The target was an imelysin family protein from Mesorhizobium.

Target sequence: MGKAGRFAAQWASPGPDNPLYRDGSEAVTELMGAFINGLELVRDQRLKSFFGASPDEDKPKQAIYWRSGLTGAALAANLDGMNRLFQASNLGDALPKDERWIADSIEIQLVNGVAAAREASGPATEVLADSKRRAALEHFQLITSSLSNLFGTRLSGAFGLTAGFSSLDGD

Starting minibinder sequence: NNKELYKLFFDLQRFLYINADDENRDKIAKEYGDSPVPKFEDEEEFLEFMKKALKKFGLEESYEDFVKEFLR

The predicted pose of the binder on its target:
């Protein structure tokens, strides 16, 4: 929270005319990394810890809040927070008109992901045993993969940053 | 306007995934997770894209179900 607040203040006046921020690309690079790392946390740690490739591989007791039924709400809060940060960043306004579909798609998929996570309501054991709620988690997983592409390839590519994020993944 | 067509593309992605058999479901997940969002000039172009996508995955008879749910 403190780092995000200070990052937002630094973001307020990027550009070559600001002596504190001589190159706005550093701020964009750090913000892009935050989105990409946040999606990896959601998908690879928060979701895949309990959500298997098939019901036989599910591990419901590894879900955060699995007893209280707040697992879906936590996943939804993660994506809702990303959407609020993305809108506050104004990165979409920095895109050329012919690339603004990227920002629109990011917002749409973040909203869709929040909705899918909310459909997966209830204790993790009941969610994973219910075909409709498990399908909502499958949809959520698809959305997080789509968002990883939208941020990591499309948005990063539009700002000239794709090579750096490959290095961050150790790929 | 264009934003609504992008929403329909993602609705189609979900629709294909939910209604496909197991083999095609994995393929849809990989293709539509990584695919660029097409630029559609209007609803007619989206509908042509949708018909091709439904045919590709053997879901031609679901065309009217999609239209009823998401376009009406």
């Amino acid at each position: 929270m403190g780092k995000a607040g200070r990052f937002a203040a630094q973001w307020a006046s990027p550009g070559p005319d600001n002596p504190l921020y001589r190159d706005g690309s550093e701020a964009v690079t750090e913000l892009m990394g935050a989105f990409i790392n946040g999606l990896e946390l959601v998908r690879d740690q928060r979701l895949k810890s309990f959500f298997g490739a098939s019901p036989d591989e599910d591990k419901p007791k590894q879900a955060i809040y699995w007893r209280s039924g707040l697992t879906g709400a936590a996943l939804a809060a993660n994506l809702d927070g990303m959407n609020r940060l993305f809108q506050a960043s104004n990165l979409g306004d920095a895109l050329p008109k012919d690339e603004r579909w990227i920002a629109d798609s990011i917002e749409i998929q973040l909203v869709n992901g929040v909705a899918a996570a909310r459909e997966a309501s209830g204790p993790a054991t009941e969610v994973l045993a219910d075909s409709k709620r498990r399908a909502a988690l499958e949809h959520f997983q698809l959305i997080t993969s789509s968002l990883s592409n939208l941020f990591g390839t499309r948005l990063s590519g539009a700002f000239g940053l794709t090579a750096g994020f490959s290095s961050l993944d150790g790929d | 306007n264009n934003k609504e067509l992008y929403k329909l593309f993602f609705d189609l992605q979900r629709f294909l995934y939910i209604n496909a058999d197991d083999e095609n479901r994995d393929k849809i997940a990989k293709e539509y997770g990584d695919s660029p969002v097409p630029k559609f000039e209007d609803e007619e172009e989206f509908l042509e894209f949708m018909k091709k996508a439904l045919k590709k995955f053997g879901l031609e008879e679901s065309y009217e179900d999609f239209v009823k749910e998401f376009l009406r």

All structures and outcomes described here were predicted by a structural model and, though plausible, have not been checked by experiment.

## Round 1: Lys3 and Asp34

Changing the binder's Lys3 to Gln and Asp34 to Ser was expected to hurt. In the first helix, Lys3 had formed a salt bridge with the target's Glu107 and rested against Asp104 and Ile108, whereas the uncharged Gln3 held no lasting contact. In the second helix, Asp34 had only grazed the target's Asn149 and Arg154, while Ser34 hydrogen-bonded to Asn149 and made a backbone hydrogen bond with Arg154. The loss at position 3 may have outweighed these gains, but neither mutation was tested alone. The starting design remained the template, the design on which the next mutations were made.

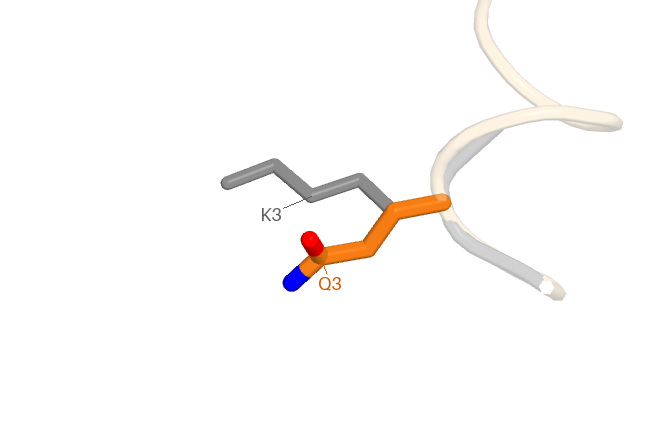
Lys3 to Gln, with the old binder laid onto the new pose and no target residue near enough to draw; close-ups show old side chains in gray, new ones in orange and target residues in blue. Throughout, dashed lines are the polar contacts of just the one model drawn; only those that persist from model to model count as bonds in the text.

## Round 2: Pro36

Pro36 to Ala, in the loop after the binder's second helix, was expected to hurt badly. Pro36 had only brushed the target's Trp101 and Arg154, yet with Ala36 the model could no longer place the binder reliably. Such faint contacts did not explain so large an effect, and the mutation was dropped.

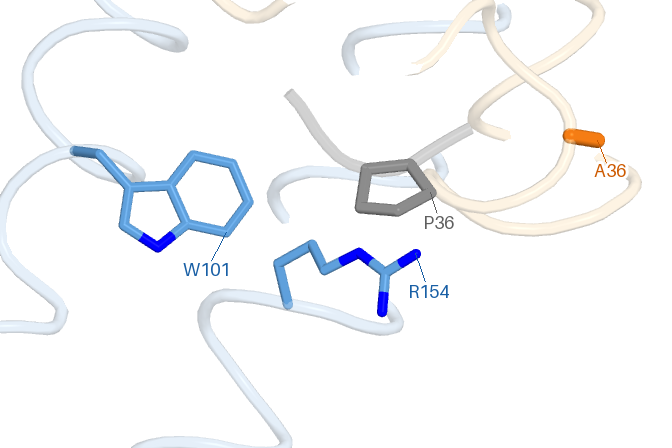
Pro36 to Ala, laid onto the earlier design's pose, with target Trp101 and Arg154.

## Round 3: Arg14

Arg14 to Tyr, in the binder's first helix, was expected to help greatly. Arg14 had formed a salt bridge with the target's Glu119 and touched His139. Tyr14 gave up the salt bridge and lay against both His139 and Leu142, a patch that probably suited a flat aromatic ring better than a flexible, charged chain.

The binder's Tyr32 also gained contacts with the target's Gln109, Ile143 and Ser146, while Lys3, Lys7 and Val37 lost theirs with the target's Asp104, Ile108 and Trp101, respectively. Part of the benefit may therefore have come from the second helix settling more closely. This variant became the template.

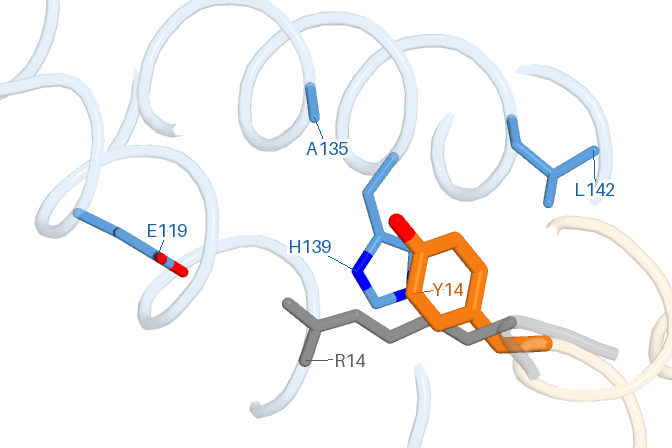
Arg14 to Tyr, with target Glu119, Ala135, His139 and Leu142.

## Round 4: Phe10 and Tyr32

Combining Phe10 to Arg with Tyr32 to Ser was expected to do severe harm. Phe10, in the binder's first helix, had covered the target's Ser105, Ile108 and Gln109. Tyr32, in the second, had hydrogen-bonded to the target's Gln109, His139 and, through the backbone, Ser146, and had nestled against Leu142 and Ile143. The variant had no dependable placement on the target. Trading these rings for a charged chain and a small polar one presumably removed much of the close fit, though the blame could not be divided. The template was kept.

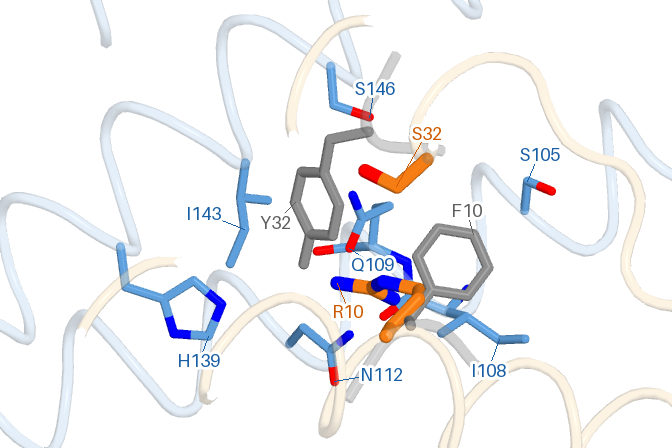
Phe10 to Arg and Tyr32 to Ser, laid onto the earlier design's pose, with target Ser105, Ile108, Gln109, Asn112, His139, Ile143 and Ser146.

## Round 5: Tyr14

The binder's Tyr14 to Met was expected to hurt a great deal. Where Tyr14 had sat against the target's His139 and Leu142, Met14 left the binding arrangement uncertain. Methionine is hydrophobic but flexible and lacks a flat face, so the result suggested that this patch needed more than a nonpolar side chain. Tyr14 stayed.

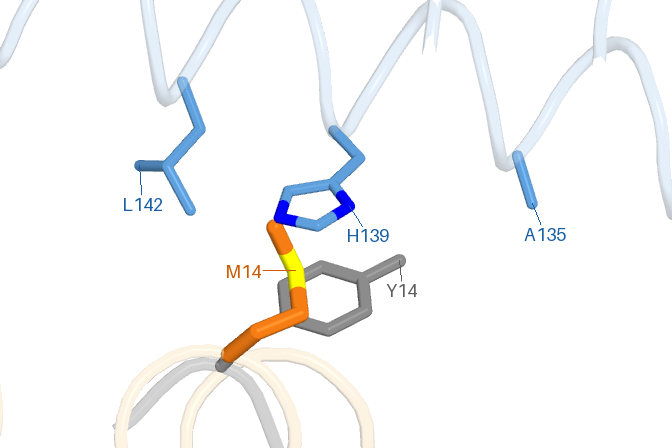
Tyr14 to Met, laid onto the earlier design's pose, with target Ala135, His139 and Leu142.

## Round 6: Tyr32

A large setback was expected from the binder's Tyr32 to Leu. Leu32 still touched the target's Leu142 and Ser146, but lost the tyrosine's hydrogen bonds and its contacts with Gln109 and Ile143. The binder shifted, bringing its Tyr17 against the target's Glu138 and breaking the salt bridge between its Asp34 and the target's Arg154. Leucine apparently lacked the reach and polar tip for this site, and Tyr32 was retained.

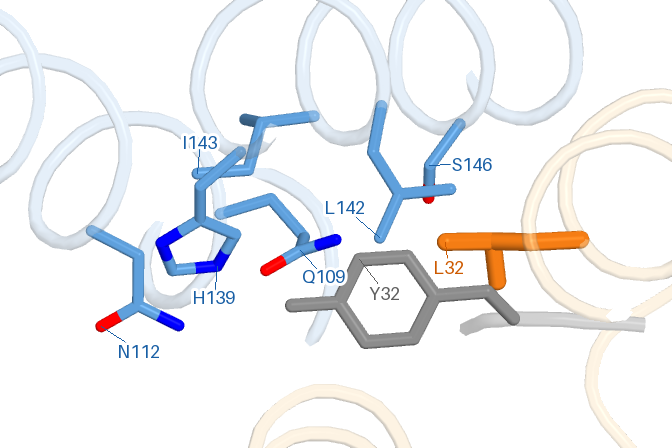
Tyr32 to Leu, with target Gln109, Asn112, His139, Leu142, Ile143 and Ser146.

## Round 7: Tyr17 and Gly33

Together, Tyr17 to Phe and Gly33 to Ala were expected to help. In the binder's first helix, Tyr17 had hydrogen-bonded to the target's Glu138 and touched Leu142. Phe17 had no hydroxyl for that bond and instead leaned on both residues. In the second helix, Gly33 had made only glancing contacts, while Ala33 met the target's Ser145. Alanine also tends to stabilize a helix better than glycine.

Elsewhere, the binder's Lys3 and Lys7 came against the target's Ile108, and Lys3 regained Asp104. Tyr32 lost its hydrogen bonds to the target's His139 and Ser146, and Asp34 lost one to Asn149. Closer nonpolar contact may have more than repaid these losses, although neither mutation could be credited alone. Both entered the template.

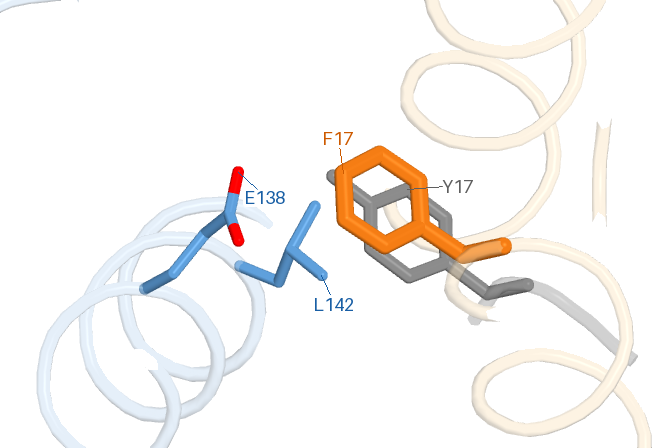
Tyr17 to Phe, with target Glu138 and Leu142.

## Round 8: Lys3 and Phe17

Lys3 to Gly, paired with Phe17 to Tyr, was expected to hurt considerably. The binder's Gly3 lost the salt bridge to the target's Glu107 and the contact with Asp104, and scarcely reached Ile108. Tyr17 kept the ring's contacts and restored the hydrogen bond to the target's Glu138, but the binder's Arg25 lost its salt bridge to that same residue. The hydroxyl may have competed with Arg25, or removing the lysine may have done most of the damage. Neither mutation was kept.

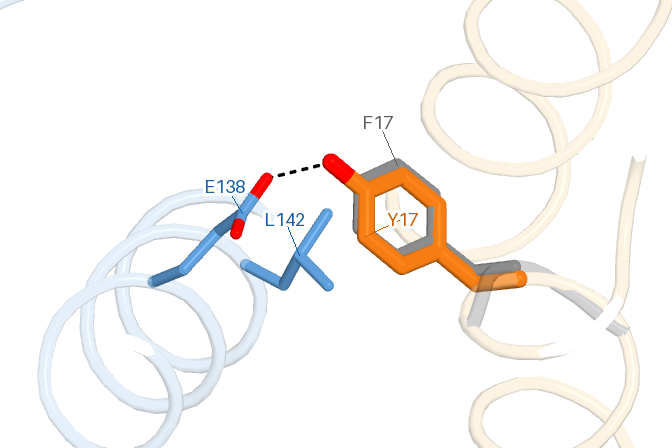
Phe17 to Tyr, with target Glu138 and Leu142.

## Round 9: Glu43

Glu43 to Lys, in the binder's third helix, was expected to make little difference. Neither side chain stayed in contact with the target, which probably explained why even a charge reversal was tolerated. The template was unchanged.

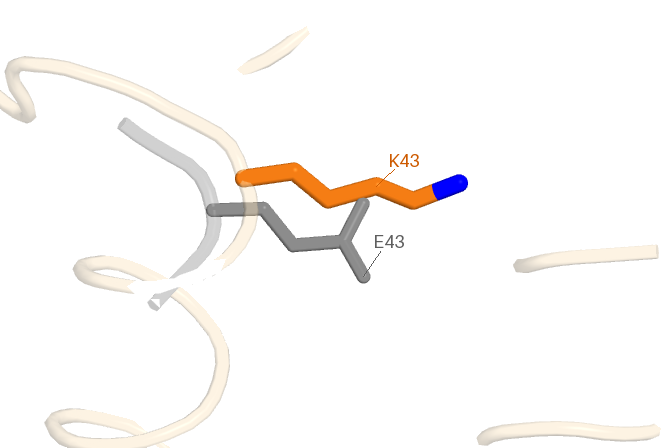
Glu43 to Lys, with no target residue near enough to draw.

## Round 10: Phe17

Mutating the binder's Phe17 to Arg was expected to hurt sharply. Arg17 formed a salt bridge with the target's Glu138 and still touched Leu142, but the binder's Tyr14 lost its own contact with Leu142. Pairing opposite charges apparently could not replace the ring, perhaps because exposed salt bridges gain little in competition with water. Phe17 remained.

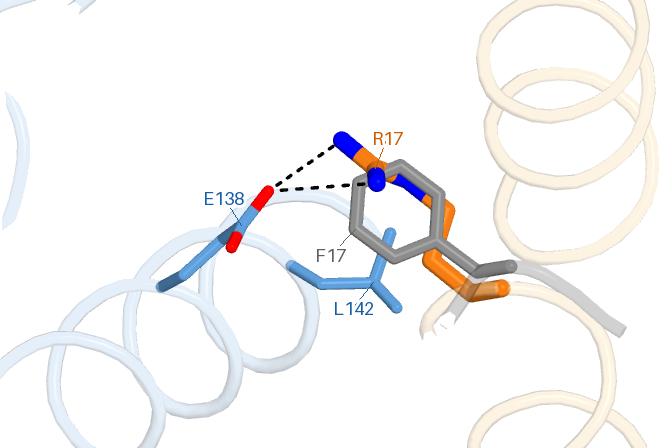
Phe17 to Arg, with target Glu138 and Leu142.

## Round 11: Tyr32

The binder's Tyr32 to Phe removed only a hydroxyl, yet was expected to hurt heavily. Tyr32 had hydrogen-bonded to the target's Gln109 and fitted against Gln109, Leu142, Ile143 and Ser146. Phe32 sustained none of these contacts. The binder's Ala33 also left the target's Ser145, although Gln13 gained a contact with Leu142. Together with the leucine result, this suggested that the hydroxyl held the ring in place. The template kept its tyrosine.

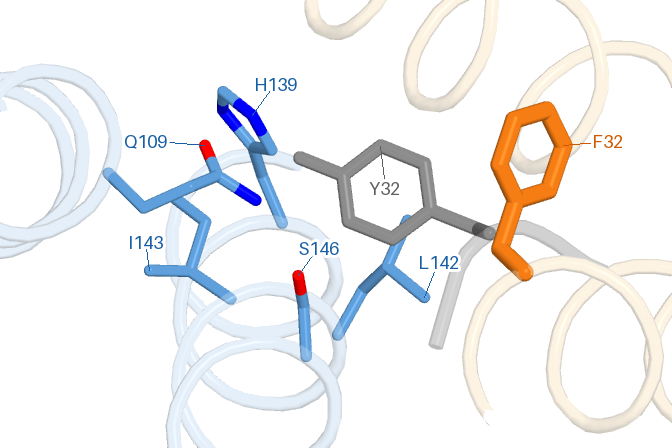
Tyr32 to Phe, with target Gln109, His139, Leu142, Ile143 and Ser146.

## Round 12: Lys39

No real change was expected from Lys39 to Tyr in the binder's loop. In this template Lys39 only skimmed the target's Asp98, and Tyr39 found no lasting partner. There seemed to be little to gain or lose at this edge, and Lys39 stayed.

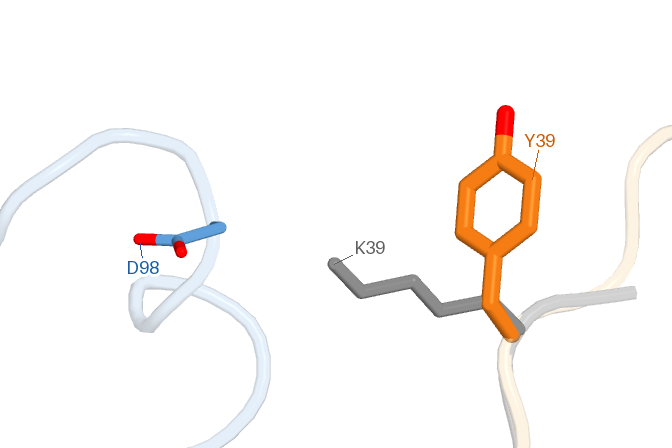
Lys39 to Tyr, with target Asp98.

## Round 13: Tyr14 and Pro36

Tyr14 to Thr with Pro36 to Tyr was expected to be very damaging. The binder's Tyr14 had covered the target's His139 and Leu142, while Pro36 lay just within reach of Arg154. With both replaced, the model found no convincing way to seat the binder. Threonine was probably too short to stand in for the ring, but a bulky residue in the loop may also have contributed. The pair was discarded.

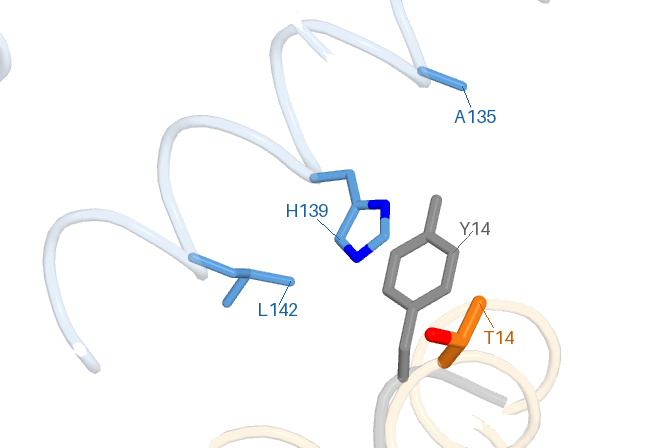
Tyr14 to Thr, laid onto the earlier design's pose, with target Ala135, His139 and Leu142.

## Round 14: Pro36

In the binder's loop, Pro36 to Glu was expected to help. Both side chains made only marginal contact with the target's Arg154, so the contacts did not account for the gain. A negative charge near that arginine may have been favorable even without a salt bridge, an attraction that alanine and tyrosine could not offer. Glu36 joined the template.

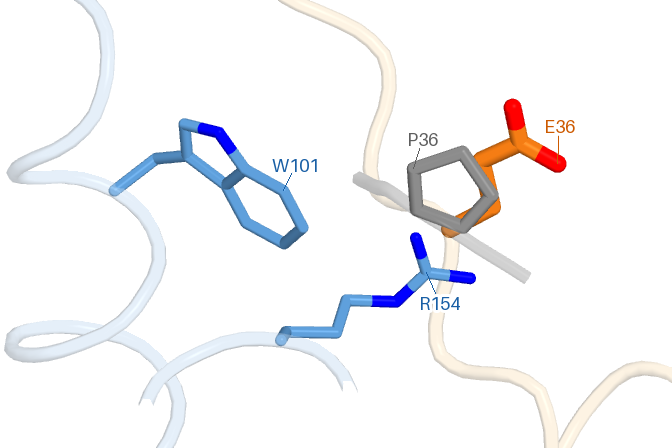
Pro36 to Glu, with target Trp101 and Arg154.

## Round 15: Phe17 and Ala33

Making both Phe17 to Leu and Ala33 to Gln in the binder was expected to hurt. Leu17 kept the contact with the target's Leu142 but lost Glu138, while the longer Gln33 reached Leu142 as well as Ser145. The binder's Tyr32 regained its hydrogen bond to the target's His139, but Tyr14 lost Leu142, as it had with Arg17. A ring at position 17 may have helped support Tyr14, though Gln33 could also have crowded the area. Neither mutation was adopted.

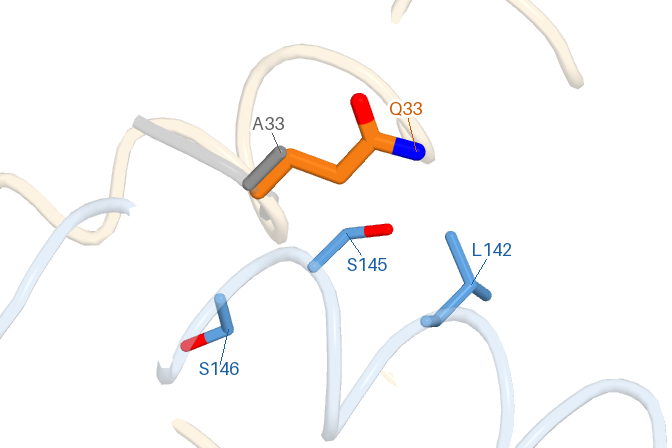
Ala33 to Gln, with target Leu142, Ser145 and Ser146.

## What the predictions favored

The best design was the template from round 14, carrying Arg14 to Tyr, Tyr17 to Phe, Gly33 to Ala and Pro36 to Glu. It was predicted to be far better than the starting design, with a confidently modelled interface.

Final sequence: NNKELYKLFFDLQYFLFINADDENRDKIAKEYADSEVPKFEDEEEFLEFMKKALKKFGLEESYEDFVKEFLR

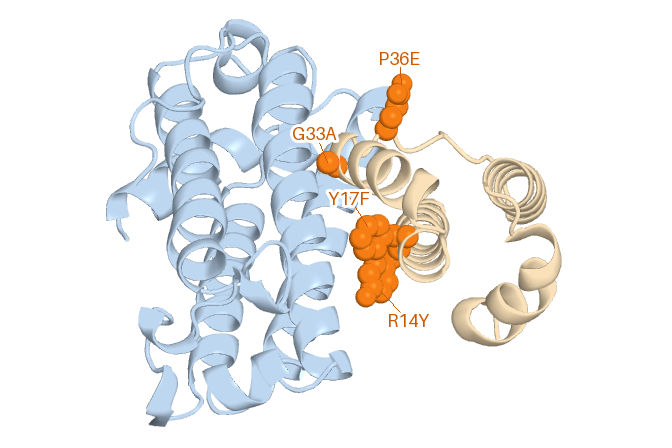
The whole final complex, with the target in pale blue, the binder in pale orange and the side chains that differ from the start as orange spheres.

The predictions favored aromatic side chains gathered around the target's Leu142. Binder position 14 did best with tyrosine against His139 and Leu142, and position 17 with phenylalanine against Glu138 and Leu142. Position 32 needed tyrosine, apparently for both its ring and its hydrogen bond to Gln109. Beside them, the favored design had a small Ala33 against the target's Ser145 and an acidic Glu36 near Arg154.

The binder's Phe10, over the target's Ser105 and Gln109, and Lys3, paired with Glu107, also seemed worth keeping, although they were only changed alongside other mutations. The binder's Arg25 paired with the target's Glu138, and Asp34 and Ser35 made backbone hydrogen bonds with Arg154, while positions 39 and 43 tolerated the changes tried. The predictions argued against alanine at position 36, against removing the Tyr32 hydroxyl, and against trading the central rings for smaller, flexible or charged side chains, even when the trade offered a salt bridge.